The target is a PilZ domain-containing protein from Pseudomonadota.

Target sequence: MVEKRAHQRVHPATGSEVSNVMTEKNIGRVVDISQNGFLLSSRESVKPGMILQLSLRLKELAPKTIELGAECIWSDHQDSGLTFAGFQIIDIGKIDEQLLTTVVQQLAVD

Starting minibinder: MIKIIKRRVVKVGDDLKVIVVLTEDGVYVEARPLNKKKFRKRFLERLLKQFKKALKEVKNDEEIKEILKELIKDVEEILKELQ

Predicted complex (target, then binder):
Amino acid sequence: MVEKRAHQRVHPATGSEVSNVMTEKNIGRVVDISQNGFLLSSRESVKPGMILQLSLRLKELAPKTIELGAECIWSDHQDSGLTFAGFQIIDIGKIDEQLLTTVVQQLAVD
Amino acid sequence: MIKIIKRRVVKVGDDLKVIVVLTEDGVYVEARPLNKKKFRKRFLERLLKQFKKALKEVKNDEEIKEILKELIKDVEEILKELQ
């Protein structure tokens, strides 16, 4: 384990919710997450270049949520109607960042 | 599935916000108010890049072009203040 400097991706428990703070809609689930980004699965049309303010509800942190701003870097729309979208976290407050670190560390032990 | 053609909103000032959208496969953005100056700066820098990209991609809508130009101007002023 040497020196992985972070950005390790972990997989939250099934049933996470990601909500768009501006529209208050649930737009999907976290497939994986790291200190600097996450993968969203969504039935919404998410496109590269969108910059969203999101609230992540992970079962590992319930009832607390992580609020952050993120930019969609790539998306892949599938024939089933499901879209996978990669997000880079570009805005996160200290408290939310601590929560993110906590969940990433917690899930990485497993 | 998203067909929209317009939307808008805006604001800026202390409550940033934005939106824009347009679509038929172009433009977009969104955004939101920021609470913390350090993270607000990086957020604004990425947002500014996306505004400029969107401005290049607007085809035939002068209203959206003007909105994007104003947003660029406003965000650039905020960024100068944070330097």

None of these binders has been made or assayed, so all structures and outcomes are predictions.

The first variant swaps the binder's Val29 to Arg and Ala31 to Ile. Both loop residues form backbone hydrogen bonds with target Ile51. Predicted binding is weaker, and the starting design remains the parent, the best design so far. The variant has no reliable placement on the target. Larger side chains may disturb the backbone pairing, though either swap could be responsible.

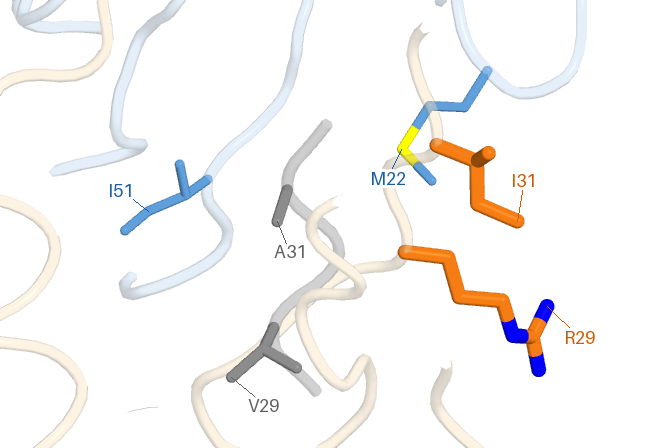
Val29 to Arg and Ala31 to Ile are overlaid on the parent's pose, with old side chains gray, new ones orange, and target Met22 and Ile51 blue. Each close-up shows one of several predicted models, with close polar atoms joined by dashes; the description keeps to bonds found in a majority of the models.

Next come Ile19 to Lys and Glu30 to Gln. Ile19 rests against target Met22, while Glu30 hydrogen-bonds to target Asn20 and lies against Leu52. The pair is expected to reduce affinity and is dropped. No convincing bound arrangement emerges. Gln keeps the shape of Glu without its charge, so the carboxylate may matter, but this variant cannot separate the swaps.

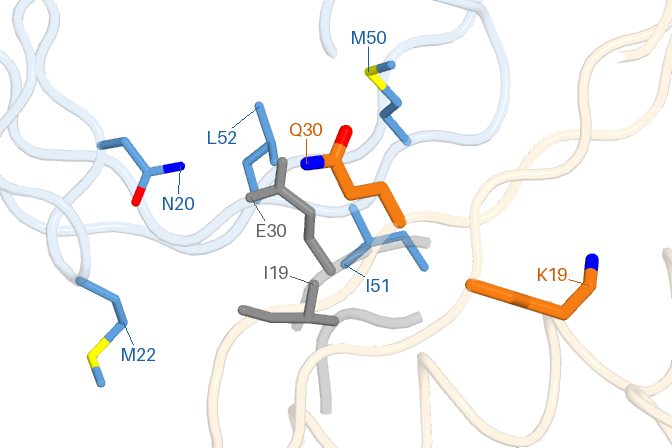
Glu30 to Gln and Ile19 to Lys, with target Asn20, Met22 and Leu52.

Tyr28 to Asn is paired with Gln50 to Met. The loop tyrosine leans on target Lys47 and Met50. Gln50, in the binder's first helix, contacts target Gly49 and Ile51 and hydrogen-bonds to Glu71. This variant is expected to be a weaker binder, so the parent stays. Its position on the target is uncertain, plausibly because it gives up a broad aromatic surface, a hydrogen-bonding amide on the helix, or both.

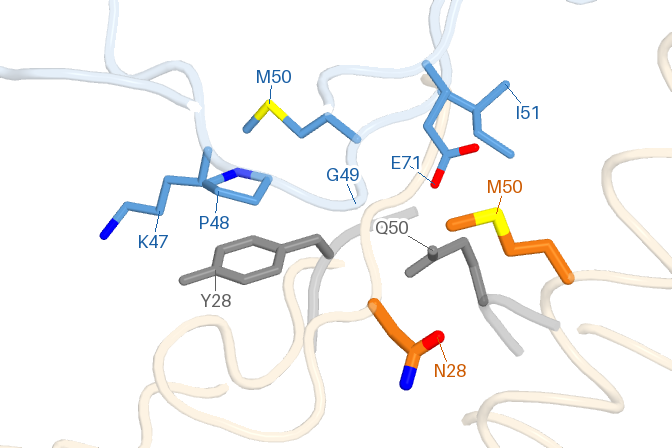
Gln50 to Met and Tyr28 to Asn, with target Lys47, Met50, Ile51 and Glu71.

In the loop before the first helix, the swaps are Lys37 to His and Arg40 to Ser. Lys37 has no lasting target contact, and Arg40 only grazes target Asp91. Together they are expected to help, and this variant becomes the parent. His37 stays clear of the target, while Ser40 brushes target Ile90 and Asp91. Such faint contacts do not explain the gain.

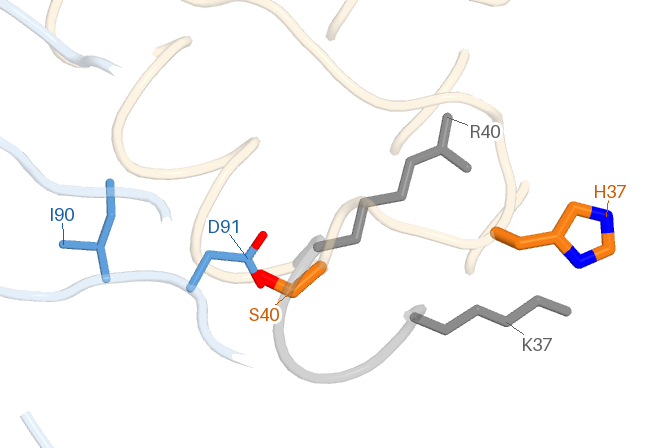
Arg40 to Ser and Lys37 to His, with target Ile90 and Asp91.

Ile2 to Leu is tried alone. Ile2 touches target Ser45 in the starting design but has no consistent contact in the current parent. Predicted binding is stronger, and the swap is kept. Leu2 also lacks a steady partner, but binder Arg42 gains a hydrogen bond to target Gln88. The benefit may be indirect, through a small change in how the binder sits.

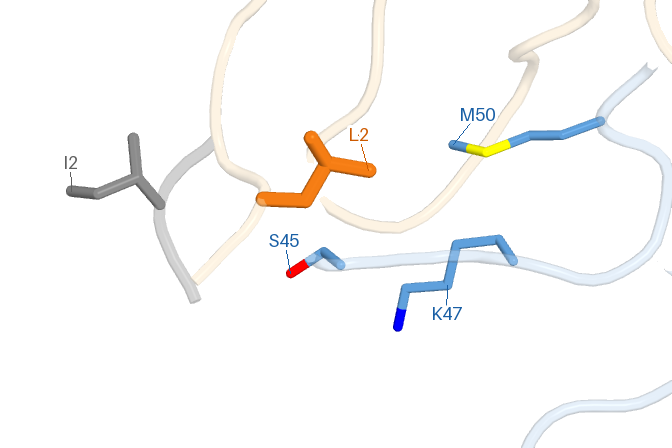
Ile2 to Leu, with the old binder overlaid on the new pose beside target Ser45, Lys47 and Met50.

Glu30 to Ala trims the side chain that reaches target Asn20 and Leu52. It is expected to reduce affinity greatly and is discarded. The binder no longer has a well-defined docking position. A methyl group can neither accept a hydrogen bond nor cover as much surface, and because this swap stands alone, it suggests that Glu30 anchors the interface.

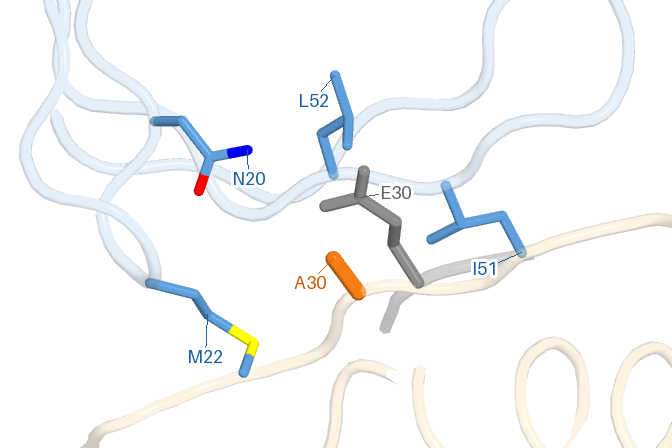
Glu30 to Ala, with target Asn20, Met22, Ile51 and Leu52.

The next variant combines Met1 to Gln, Arg32 to Met and Pro33 to Leu. Arg32 lies against target Met22 and Gln53. Met1 skims target Ser45 and His77, and Pro33 skims target Gln53 and Asp91. The set is expected to enhance affinity and is carried forward. Met32 keeps the same partners, Gln1 grazes target Lys47 and His77, and Leu33 makes no lasting contact. An uncharged methionine may suit the nonpolar target Met22, although its contribution is not isolated.

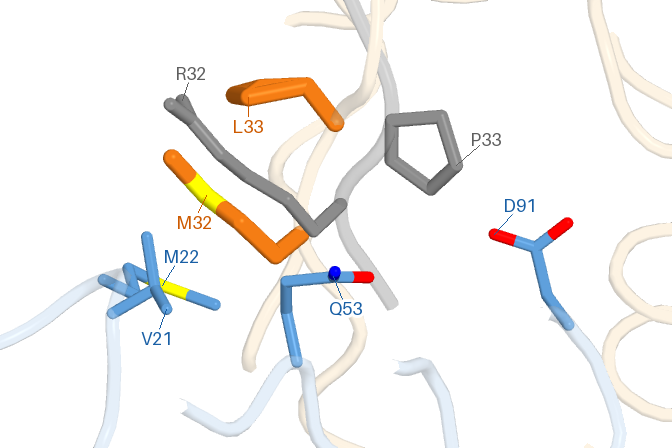
Arg32 to Met and Pro33 to Leu, with target Val21, Met22, Gln53 and Asp91.

Gln1 to Lys comes with Ile19 to Val. Gln1 lightly touches target Lys47 and His77, and Ile19 sits on target Met22. Predicted binding is essentially unchanged, so the parent is retained. Lys1 brushes target Ser45, and Val19 still reaches Met22, which suggests that this contact tolerates a shorter side chain.

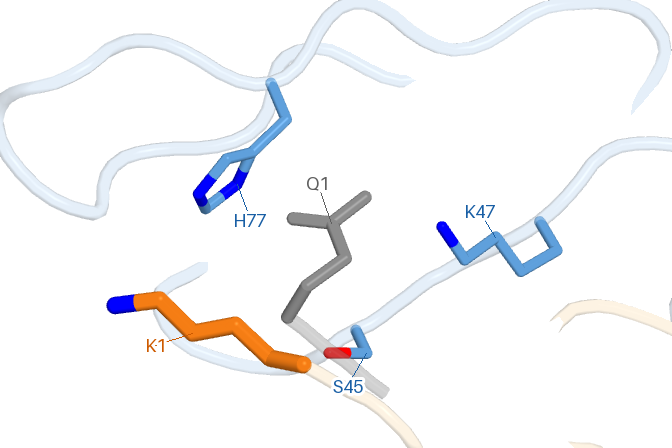
Gln1 to Lys, with target Ser45, Lys47 and His77.

Glu30 to Lys, Leu34 to Phe and Leu47 to Glu are made together. Glu30 engages target Asn20 and Leu52, Leu34 has no regular partner, and Leu47 presses on target Ile51 from the first helix. The variant is expected to be a much weaker binder and is set aside. Its contacts cannot be assigned reliably. Reversing the charge at position 30 and putting a carboxylate against the hydrophobic Ile51 are both plausible causes.

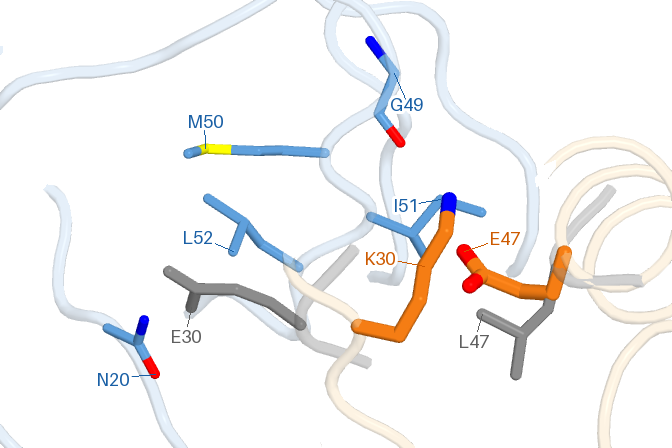
Glu30 to Lys and Leu47 to Glu, overlaid on the parent's pose, with target Asn20, Ile51 and Leu52.

Val29 to Leu and Glu30 to Leu alter neighbors: Val29 pairs with the backbone of target Ile51, and Glu30 meets target Asn20 and Leu52. The swaps are expected to hurt badly, and neither is kept. Again no dependable complex is modelled. Leucine offers bulk but no side-chain hydrogen bond, consistent with a need for Glu30, though Leu29 may add to the loss.

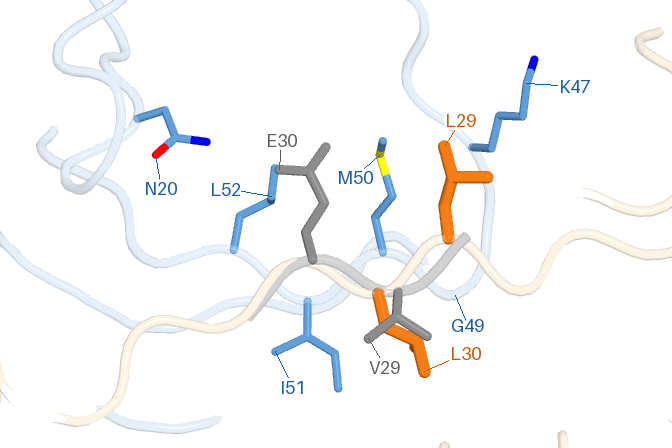
Val29 to Leu and Glu30 to Leu, with target Asn20, Met50, Ile51 and Leu52.

Another variant has Met32 to Gln and Arg46 to Lys. Met32 contacts target Met22 and Gln53. Arg46, in the first helix, forms a salt bridge with target Glu71 and lies along Ile90. Predicted binding is weaker, leaving the parent in place. Gln32 only skims target Val21, Met22 and Gln53, while Lys46 keeps Ile90 but loses the salt bridge. Either loss could matter, and keeping a charge evidently need not preserve its interaction.

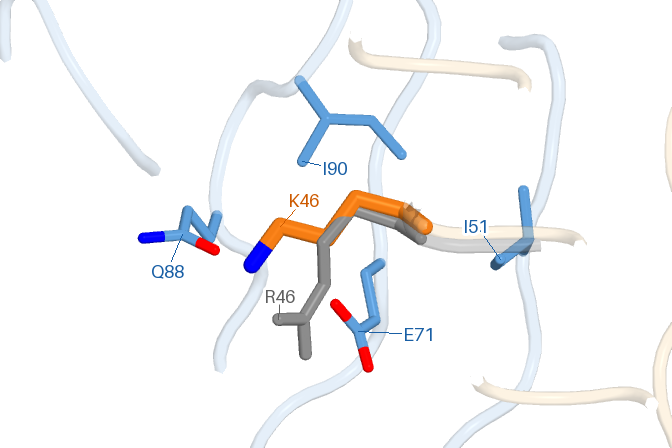
Arg46 to Lys, with target Ile51, Glu71, Gln88 and Ile90.

The binder's Val21 to Ile, in a loop, accompanies Glu70 to Asn, in its second helix. Neither old residue has a steady contact with the target. The result is expected to be a stronger binder and becomes the parent. The new residues also stay off the target, so the contacts offer no explanation.

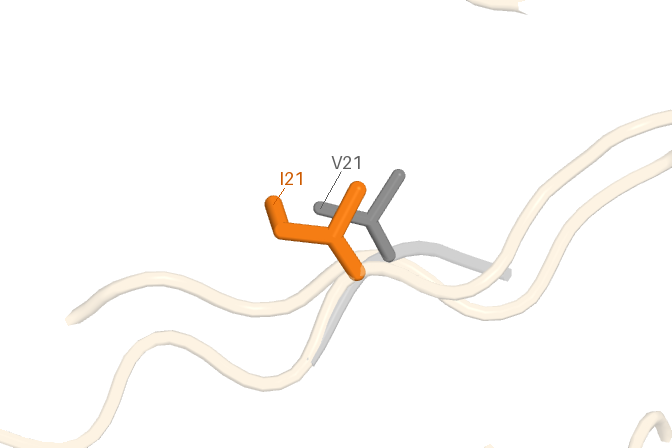
The binder's Val21 to Ile, with no target residue near enough to draw.

Ala31 to Met and Leu33 to Arg follow. Ala31 pairs with the backbone of target Ile51, and Leu33 in this parent grazes target Gln53 and Asp91. The combination is expected to reduce affinity and is not adopted. Met31 keeps the backbone bond and adds packing against Ile51, while Arg33 forms a salt bridge with Asp91. However, binder Phe43 loses its contact with Ile51, and binder Ser40 no longer rests on Asp91. The longer side chains may be displacing residues that already serve those sites.

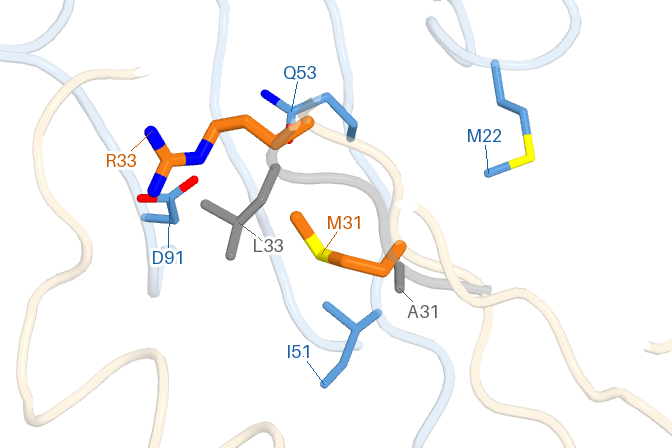
Ala31 to Met and Leu33 to Arg, with target Met22, Ile51, Gln53 and Asp91.

Ile19 to Leu, Met32 to Gln and Gln50 to Glu are tried as a set. Ile19 touches target Met22, and Met32 covers target Val21, Met22 and Gln53. Gln50 sits against target Gly49 and Ile51 and hydrogen-bonds to Glu71. These swaps are expected to hurt, so the parent stands. Leu19 scarcely reaches Met22. Gln32 loses Gln53 but keeps its other partners and hydrogen-bonds to the Met22 backbone. Glu50 retains its packing but puts a negative charge beside Glu71. That repulsion is a likely contributor, perhaps alongside looser packing elsewhere.

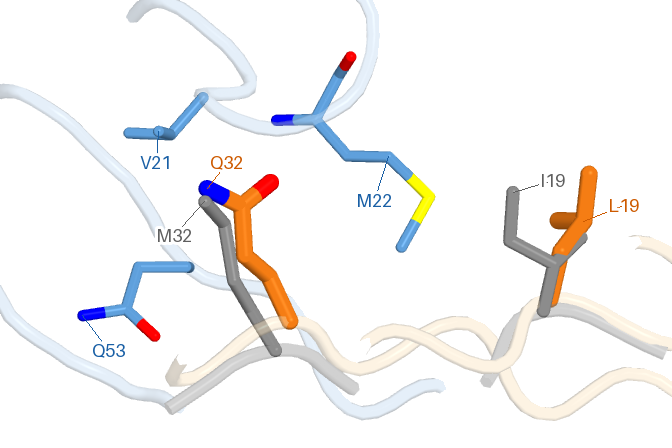
Met32 to Gln and Ile19 to Leu, with target Val21, Met22 and Gln53.

Ile19 to Lys returns, now with Thr23 to Ala and Phe39 to Pro. Of these binder residues, only Ile19 has a steady partner, target Met22. Predicted binding is stronger, and all three swaps pass into the parent. Lys19 still lies on Met22, presumably through its hydrocarbon stem, and Pro39 brushes target Asp91. Elsewhere, binder Leu2 gains packing against target Met50, Asp25 a salt bridge with target Lys47, and Ala31 a backbone hydrogen bond with target Gln53, although Ser40 loses its packing on Asp91. The binder may be seated better overall. This also points toward Glu30 to Gln as the problem in the earlier Lys19 variant.

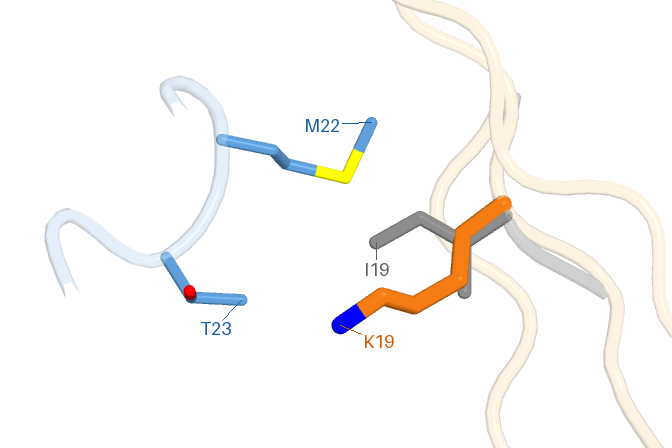
Ile19 to Lys, with target Met22 and Thr23.

In the first helix, Phe43 to Met joins Arg46 to Gln. Phe43 covers target Ile51, Ile90 and Asp91, while Arg46 pairs with target Glu71 and touches Ile90. Affinity is expected to stay about the same, and the parent is kept. Met43 loses Ile51, Gln46 hydrogen-bonds to Glu71 while lying against it and Ile90, and binder Ser40 regains Asp91. A neutral hydrogen bond may be able to stand in for the salt bridge, though the swaps could also offset each other.

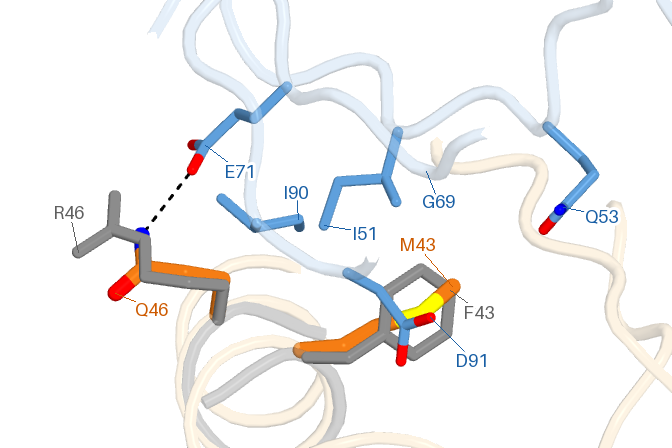
Phe43 to Met and Arg46 to Gln, with target Ile51, Glu71, Ile90 and Asp91.

Arg7 to Gln and Val10 to Gly change binder loop residues that have no persistent target contact. They are expected to enhance affinity and are kept. Neither new residue engages the target, so the gain has no direct explanation at the interface.

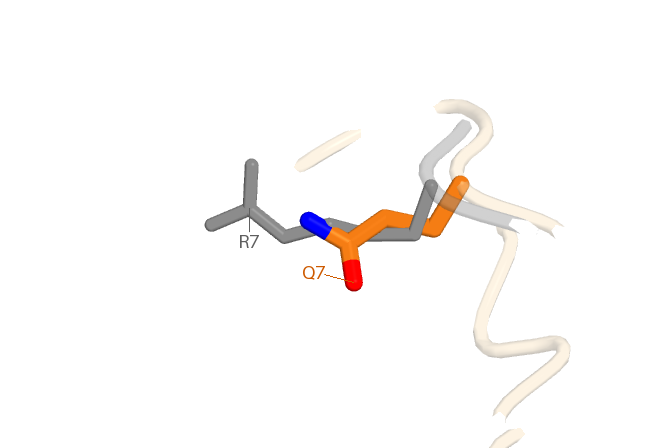
Arg7 to Gln, with no target residue close enough to show.

This last variant is the best overall, with a confidently modelled interface and far stronger predicted binding than the starting design.

Final sequence: QLKIIKQRVGKVGDDLKVKVILAEDGVYVEAMLLNKHKPSKRFLERLLKQFKKALKEVKNDEEIKEILKNLIKDVEEILKELQ

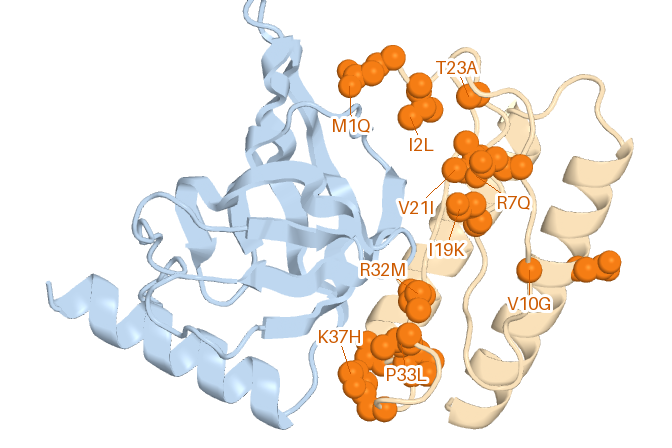
The final complex, with the target pale blue, the binder pale orange, and side chains that differ from the start as orange spheres.

For this target, the predictions favor a binder whose residues 29 and 31 pair with the backbone of the target strand carrying Ile51 and Gln53. They favor compact Val29 and Ala31, with Glu30 between them reaching target Asn20 and Leu52. On either side, Tyr28 and Leu2 cover target Met50, Asp25 pairs with target Lys47, and Met32 and Lys19 offer nonpolar surface to target Met22.

Along the first helix, the favored pattern is hydrophobic residues at 43 and 47 against the patch formed by target Ile51 and Ile90, with hydrogen-bond donors at 46 and 50 that reach target Glu71. Polar contacts complete the final model: binder His37 and Ser40 with target Asp91, Arg42 with target Gln88, and Lys36 with target Glu67 and Asp96.

The predictions argue most clearly against replacing Glu30. With less certainty, because those swaps come in combinations, they also discourage enlarging residues 29 or 31, giving up the Tyr28 ring, using Gln at 32 or Lys at 46, and placing acidic side chains at 47 or 50.